Client: Which surface of the target does this minibinder cover? The target is a glyoxalase/bleomycin resistance protein/dioxygenase from Pseudomonadota.

Target: MLVPPGFHTVTPYLVVDGAARLIDFLVQGLGGSEELRHVDGDIVAHAQVRLGDSMLMLCDATPAWPATPCALYLYVDDADAAMARAVAAGATVIMEVGDKPYGDRQGGVRDPGGNVWWLSQRLVDGPY

Starting binder: SKFETTIIFNPDKEHDGGLINALEYIRNNMPKDVVEIAEYAAEVIKAGKELTEEDYESYEDLGYEVKVKKLSDNVVSVSIKKIR

The two are predicted to dock like this:
């Protein structure tokens, strides 16, 4: 099985209304690195943004491929700081940050593209 | 048709093939002129040299607008717009 360098067997592909705004959020709000953006006419036809060790692909929704919001888990070093950064970049809080019984300090936000992000700091070494 | 392709060159973040993947996308999906612009930029930046918009003046006659923007000390954005 061949996987491109820097991608994983499962790689998120986000289809959203307003992909350009989502790219800005991924970079400013979540600390991502934009690597490629291809705009065709008025839409983002394809873009690649790296978050930590993982690649995100994304595009603007079209009539053939409508917006398909999803939910993602993002492990962070500091859940409070990550939540504050995401909100400052325009995310909406959907779950206040707090300690969870499964050993995480975690909060939740919705990004400008309608996706949910669980920003989770592991407080316990080892498995769930 | 009109399009714009932006590539971010960050040598300090080229750990898992990000630039290689971006160049492969361009090579497989974009006109030869866009491939040439992107590959030249990669060579100049890898050599530690400064990329400037003057390097691309000949592409204006072919209907391209090339913008080079320094985002930080080691990070350069190259935008390639087809305007005709």
């Amino acid at each position: 099985m061949l996987v491109p360098p820097g991608f994983h067997t499962v790689t998120p592909y986000l289809v959203v209304d307003g992909a350009a705004r989502l790219i800005d959020f991924l970079v400013q709000g979540l600390g991502g690195s934009e690597e490629l953006r291809h705009v065709d006419g008025d839409i983002v036809a394809h873009a690649q943004v790296r978050l930590g060790d993982s690649m995100l692909m994304l595009c603007d929704a079209t009539p053939a491929w409508p917006a398909t919001p999803c939910a993602l888990y993002l492990y962070v070093d500091d859940a409070d700081a990550a939540m504050a950064r995401a909100v400052a970049a325009g995310a909406t809080v959907i779950m206040e940050v707090g300690d969870k019984p499964y050993g995480d300090r975690q909060g939740g936000v919705r990004d400008p593209g309608g996706n949910v992000w669980w920003l989770s700091q592991r407080l316990v070494d080892g498995p769930y | 048709s009109k399009f714009e392709t932006t590539i971010i060159f960050n040598p300090d973040k080229e750990h898992d093939g990000g630039l290689i993947n971006a160049l492969e996308y361009i090579r497989n999906n974009m006109p030869k002129d866009v491939v040439e612009i992107a590959e030249y930029a990669a060579e100049v930046i890898k050599a530690g040299k400064e990329l400037t918009e003057e390097d691309y003046e000949s592409y204006e006659d072919l209907g391209y607008e090339v913008k080079v923007k320094k985002l930080s000390d080691n990070v350069v954005s190259v935008s390639i717009k087809k305007i005709r």

Consultant: It covers an exposed strand edge, the adjoining sheet face and a loop near the target's N-terminus. The binder's first strand pairs with that edge, Glu4, Thr6 and Ile8 making backbone hydrogen bonds to target Val39, Arg37 and Glu35. Its first helix lies over target Leu36 and His38 and reaches the loop at Pro5 and Phe7. All structures and binding effects here come from computation rather than measurement.

Client: For the opening round, does phenylalanine in place of the binder's Ala22 help, hurt or do neither?

Consultant: It is predicted to hurt. Ala22, on the first helix, rests against target Leu36, and with phenylalanine there is no reliable bound arrangement. The space probably suits a methyl group better than a ring. The starting binder remains the parent sequence, the one each new variant is built on and compared with.

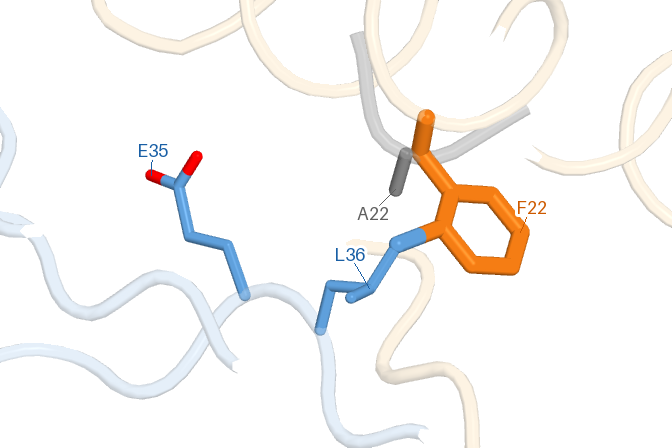
Phenylalanine in place of binder Ala22 near target Glu35 and Leu36, with the old side chain gray, the new one orange and target residues blue. Only one of the repeated predictions is pictured each time, with dashes for its possible hydrogen bonds; the text counts only contacts that most of the models share.

Client: With glutamate in place of Gly17 and arginine in place of Val75, does the binder retain less affinity than the parent sequence?

Consultant: No, it is predicted to hold more. On the first helix, Gly17 only grazes target Pro5, whereas Glu17 lies against Pro5 and Gly6 and hydrogen bonds to the Gly6 backbone. On the third strand, Val75 has no lasting contact, while the longer arginine hydrogen bonds to target Ser33. Binder Ile8 loses its packing with target Glu34, and binder Asp16 comes near the like-charged target Glu35. This round cannot divide the credit, and both edits carry forward.

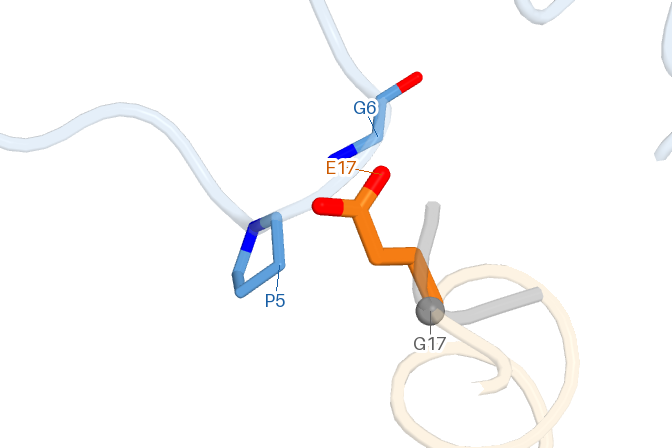
Glutamate in place of binder Gly17, with target Pro5 and Gly6.

Client: Is isoleucine in place of Tyr25 predicted to strengthen or weaken binding?

Consultant: It is predicted to weaken it. From the first helix, tyrosine spans target Leu36, His38 and His46, while isoleucine reaches only Leu36. Binder Asn21 moves its hydrogen bond from target Pro5 to Gln48, and binder Arg75 loses its bond to target Ser33. Either the reduced coverage or these shifts could matter in this parent sequence, which keeps Tyr25.

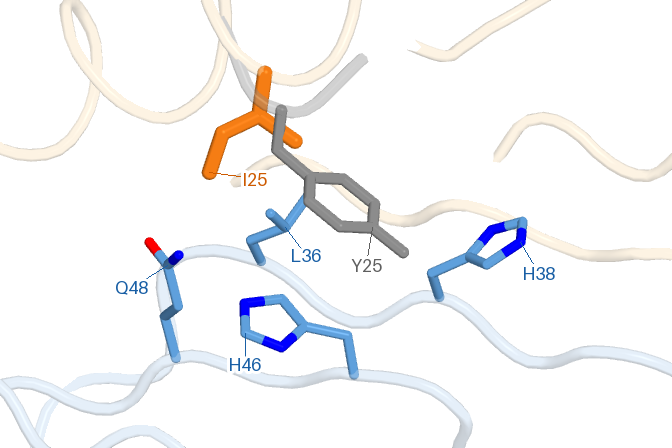
Isoleucine in place of binder Tyr25, with target Leu36, His38, His46 and Gln48.

Client: I'm thinking about arginine in place of Asn21. Worth it?

Consultant: Probably not; binding is predicted to fall. Asn21, on the first helix, hydrogen bonds to the backbone of target Pro5 and leans on Phe7. The variant has no dependable placement, perhaps because a long, charged side chain fits poorly against that loop. The edit is dropped.

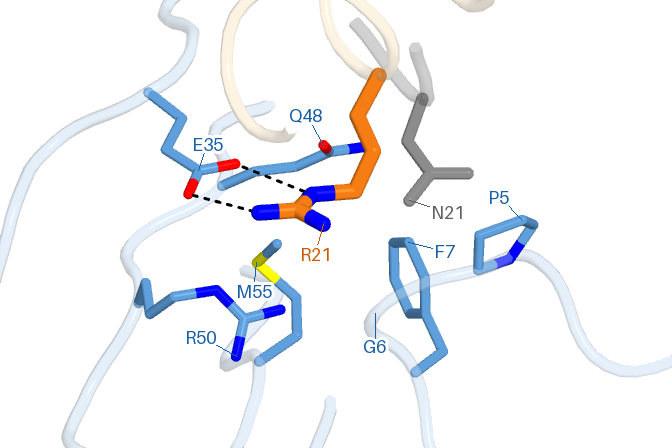
Arginine in place of binder Asn21, with target residues including Pro5, Phe7 and Arg50.

Client: How do you rate valine in place of Thr6 together with valine in place of Tyr25?

Consultant: The pair is predicted to hurt and is not kept. In the parent sequence, Thr6 pairs with target Arg37 and Tyr25 covers the patch around target His38. The variant's position is too uncertain to show which change is responsible.

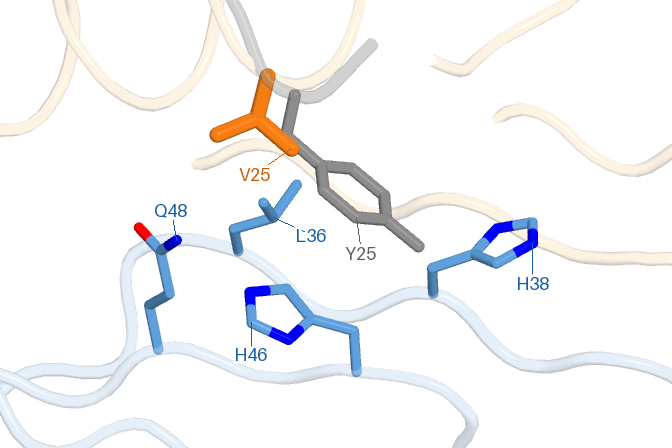
Valine in place of binder Tyr25, with target Leu36, His38, His46 and Gln48.

Client: Does the binder retain less affinity with asparagine in place of Glu4 and glutamate in place of Thr6?

Consultant: Yes, far less is predicted, and no convincing complex emerges. Both original residues pair through their backbones, with target Val39 and Arg37. Side chains still influence how readily a strand forms, so these may suit the pairing less well, though neither edit is isolated. The parent sequence stands.

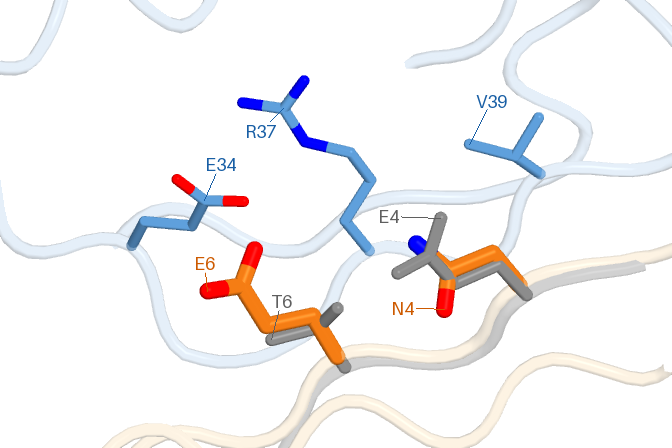
Asparagine in place of binder Glu4 and glutamate in place of Thr6, with target Glu34, Arg37 and Val39.

Client: Would leucine in place of Gly17's successor, Glu17, plus tyrosine in place of Ala22 strengthen or weaken binding?

Consultant: They are predicted to weaken it greatly, leaving no trustworthy placement. Leucine's side chain cannot hydrogen bond to target Gly6 as glutamate does, and tyrosine puts a ring where alanine meets target Leu36. Crowding would agree with the phenylalanine result, but both edits may contribute. Neither is kept.

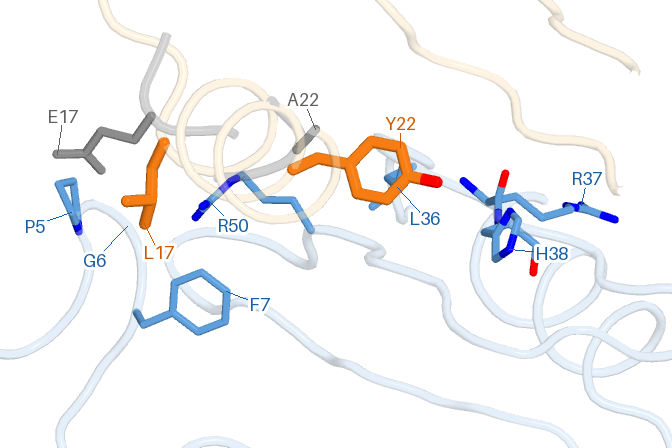
Leucine in place of binder Glu17 and tyrosine in place of Ala22, laid onto the parent sequence's pose near target Pro5, Gly6, Leu36 and His38.

Client: What about leucine in place of Glu17 with glutamate in place of Arg75? Worth it?

Consultant: Probably not; predicted binding falls steeply, and both are dropped. The original residues hydrogen bond to target Gly6 and Ser33, while the variant's contacts cannot be read reliably. Glu75 might be repelled by target Glu34 and Glu35, but its effect is entangled with leucine's.

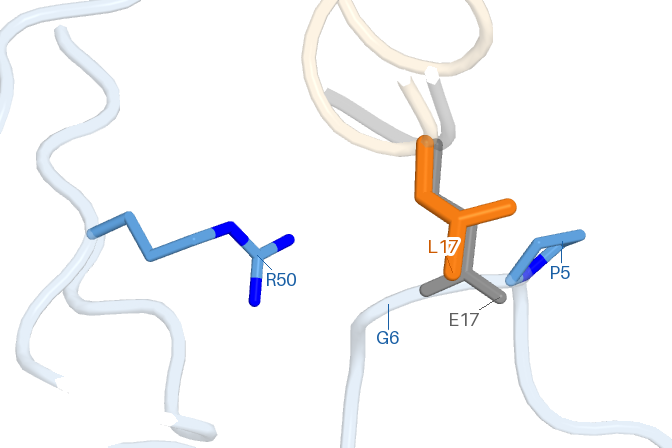
Leucine in place of binder Glu17, with target Pro5, Gly6 and Arg50.

Client: Rate valine in place of Thr5: helpful, harmful or neutral?

Consultant: Very helpful, by prediction, and it joins the parent sequence. On the first strand, threonine hydrogen bonds to target His38. Valine, with a methyl replacing the hydroxyl, packs against that histidine, and binder Tyr25 takes up hydrogen bonding to it. That may be a better division of labor. Binder Ile8 also regains target Glu34, binder Asp16 is no longer close to target Glu35, and binder Phe3 loses its packing with His38.

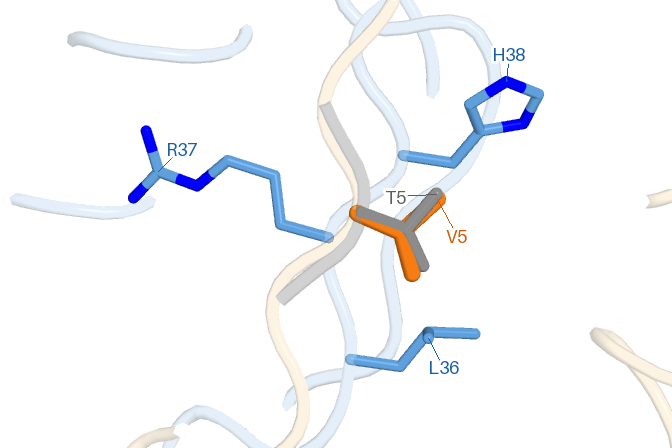
Valine in place of binder Thr5, with target Leu36, Arg37 and His38.

Client: With valine in place of Tyr25 alone, does the binder retain less affinity?

Consultant: No, it is predicted to retain about the same. Valine keeps target Leu36 but gives up His38 and His46. Binder Asn21 switches from target Pro5 to Gln48, binder Ile8 loses packing with target Glu35, and binder Arg75 gains a bond to the backbone of target Glu34. The new bonds may compensate, but the contacts don't clearly explain why isoleucine fares worse in the earlier parent sequence. Tyr25 stays.

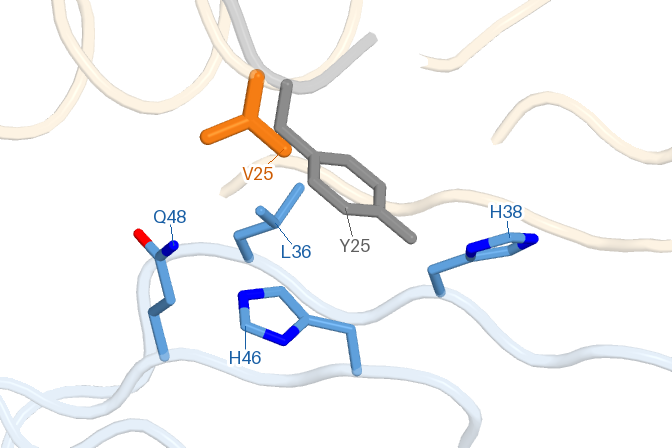
Valine in place of binder Tyr25, with target Leu36, His38, His46 and Gln48.

Client: Is tyrosine in place of Phe3 expected to strengthen or weaken binding?

Consultant: Neither; predicted binding stays about the same. Either ring on the first strand only brushes target His38, Val39 and Asp40, so the added hydroxyl seems to have little to do. Binder Glu17 loses its packing with target Gly6 at no evident cost. Phe3 stays.

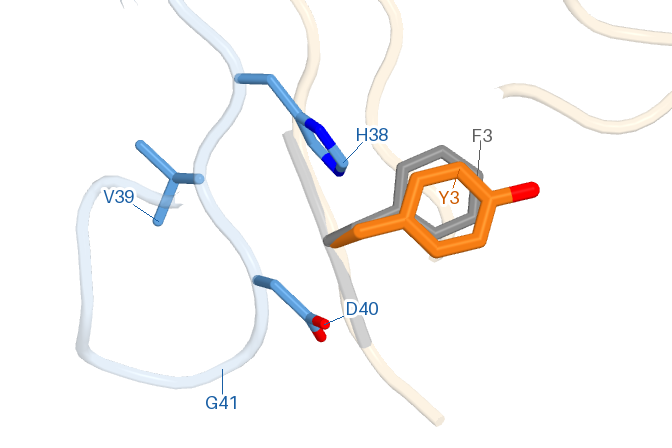
Tyrosine in place of binder Phe3, with target His38, Val39, Asp40 and Gly41.

Client: I'm considering valine in place of Glu17 and glutamine in place of Tyr25. Worth it?

Consultant: Probably not; a large drop in binding is predicted. Glu17 holds the target loop at Pro5 and Gly6, and Tyr25 covers the target sheet around His38. With both changed, no reliable complex appears, possibly because the helix is disturbed at both sites. Neither edit carries forward.

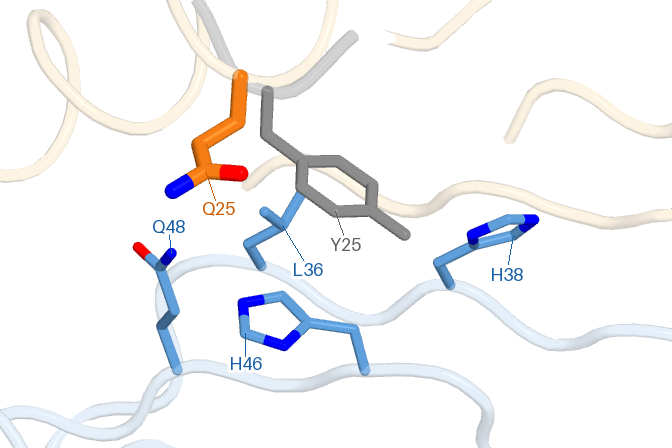
Glutamine in place of binder Tyr25, with target Leu36, His38, His46 and Gln48.

Client: How does valine in place of Glu17 rate by itself?

Consultant: It is predicted to hurt. Valine still touches target Pro5 but loses the packing and hydrogen bond with Gly6, and new contact between binder Ile26 and target Leu36 doesn't make up the difference. The position appears to prefer a polar, perhaps acidic, side chain. Glu17 stays.

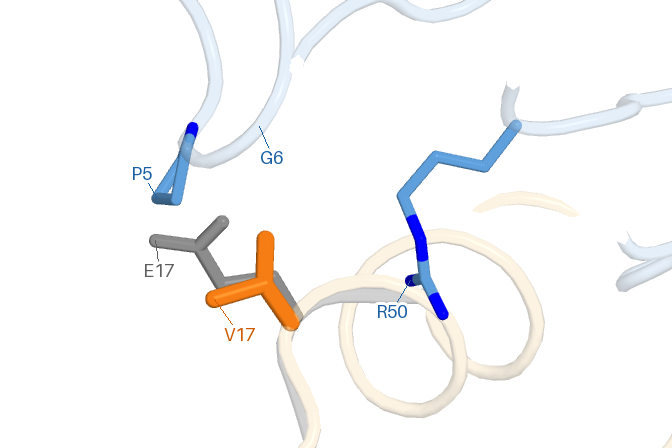
Valine in place of binder Glu17, with target Pro5, Gly6 and Arg50.

Client: Is less affinity retained with arginine in place of Ile7 and tyrosine in place of Ile26?

Consultant: Yes, far less in the prediction, so neither is kept. Ile7, on the first strand, skims target Glu35 and Leu36, and arginine skims only Glu35. Helix position 26 hardly meets Leu36 either way. However, binder Ala22 and Met30 lose their packing with target Leu36 and His38, respectively. The isoleucines may help position the helix against the binder's own sheet.

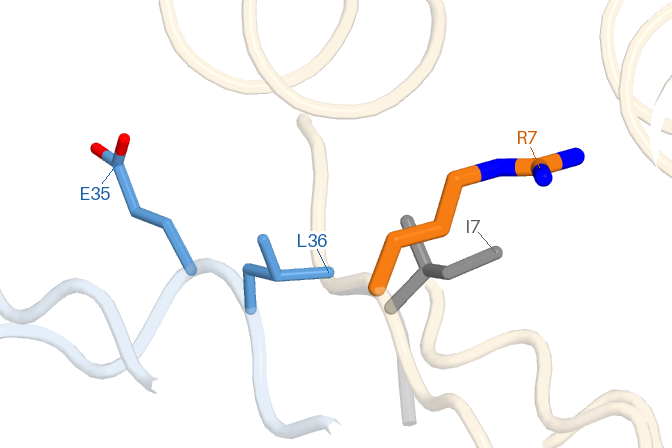
Arginine in place of binder Ile7, with target Glu35 and Leu36.

Client: Should valine in place of Asn21 strengthen or weaken binding?

Consultant: It is predicted to strengthen it, and it enters the parent sequence. Valine gives up the hydrogen bond to target Pro5 and nestles against both Pro5 and Phe7, whose rings plausibly suit a compact, nonpolar neighbor. Binder Arg75 also gains a bond to the backbone of target Glu34, while binder Ile8 loses packing with target Glu35.

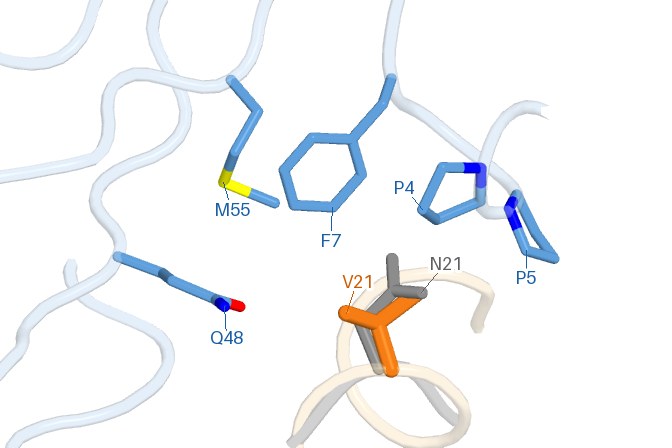
Valine in place of binder Asn21, with target residues including Pro4, Pro5 and Phe7.

Client: Is valine in place of Thr6 worth making on its own?

Consultant: Probably not; binding is predicted to fall sharply. The backbone bond to target Arg37 survives, while binder Arg75 loses its bond to target Glu34 and binder Ile8 regains packing with target Glu35. These small shifts don't explain so large a loss. The threonine hydroxyl seems to matter, and Thr6 stays.

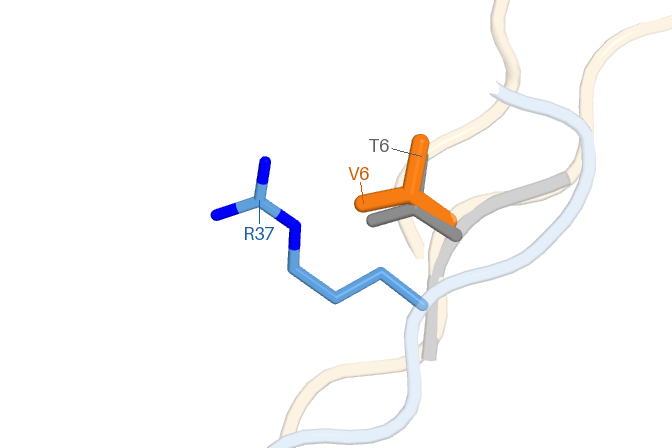
Valine in place of binder Thr6, with target Arg37.

Client: Do glutamine in place of Lys2 and aspartate in place of Glu17 help, hurt or neither?

Consultant: They are predicted to be neutral and are not adopted. Loop position 2 keeps its backbone bond to target Gly41. The shorter aspartate touches target Pro5 but loses Gly6, as valine does there. Unless glutamine masks a cost, this suggests that charge or polarity at binder position 17 matters more than the Gly6 bond.

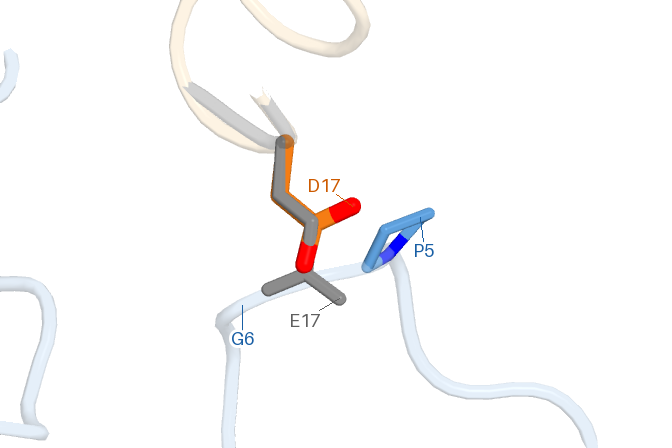
Aspartate in place of binder Glu17, with target Pro5 and Gly6.

Client: Does the binder retain less affinity with just glutamate in place of Arg75?

Consultant: Yes, it is predicted to retain far less. Arginine lies against target Ser33 and bonds to the Glu34 backbone, whereas glutamate finds no stable contact, plausibly because that stretch of the target is acidic. Binder Ile8 and Ile26 gain packing with target Glu35 and Leu36 without rescuing it. Arg75 stays.

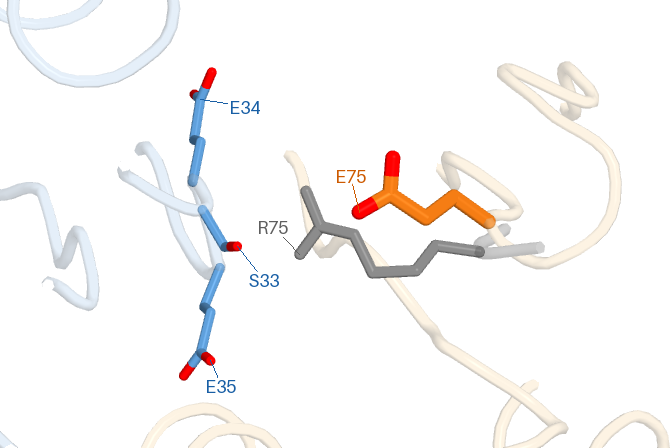
Glutamate in place of binder Arg75, with target Ser33, Glu34 and Glu35.

Client: Which design comes out best overall?

Consultant: The one with valine in place of Thr5, glutamate in place of Gly17, valine in place of Asn21 and arginine in place of Val75. Its predicted binding is far better than the starting binder's, and its interface is modelled with confidence.

Final binder: SKFEVTIIFNPDKEHDEGLIVALEYIRNNMPKDVVEIAEYAAEVIKAGKELTEEDYESYEDLGYEVKVKKLSDNRVSVSIKKIR

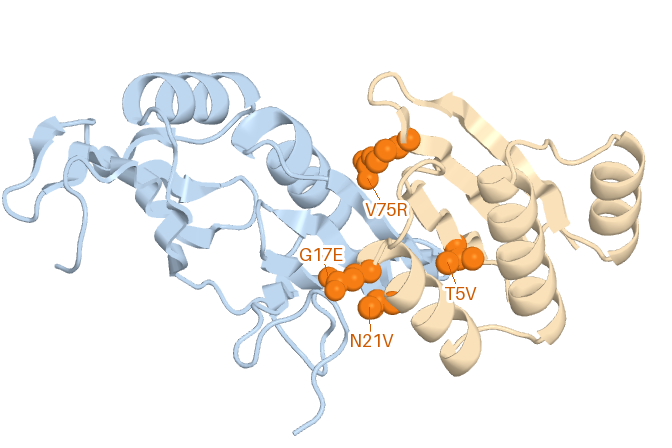
The whole final complex, with the target pale blue, the binder pale orange and side chains that differ from the start as orange spheres.

Client: So what does this target want from a binder?

Consultant: The predictions favor backbone pairing from binder positions 2, 4, 6 and 8 to target Gly41, Val39, Arg37 and Glu35. They favor compact nonpolar side chains alongside it: binder Val5 against target His38, binder Val21 against target Pro5 and Phe7, and binder Ala22 against target Leu36. They also favor an acidic residue at binder position 17, by the target loop, and arginine at 75, by target Ser33 and Glu34. Binder Tyr25 covers the target histidines, although valine is tolerated there in a design carrying Val5.

On the binder, the predictions argue against rings at 22, arginine at 21, nonpolar residues at 17, negative charge at 75, and putting arginine at 7 together with tyrosine at 26. They also favor keeping Thr6: the same change from threonine to valine that greatly improves predicted binding at position 5 greatly reduces it one residue along.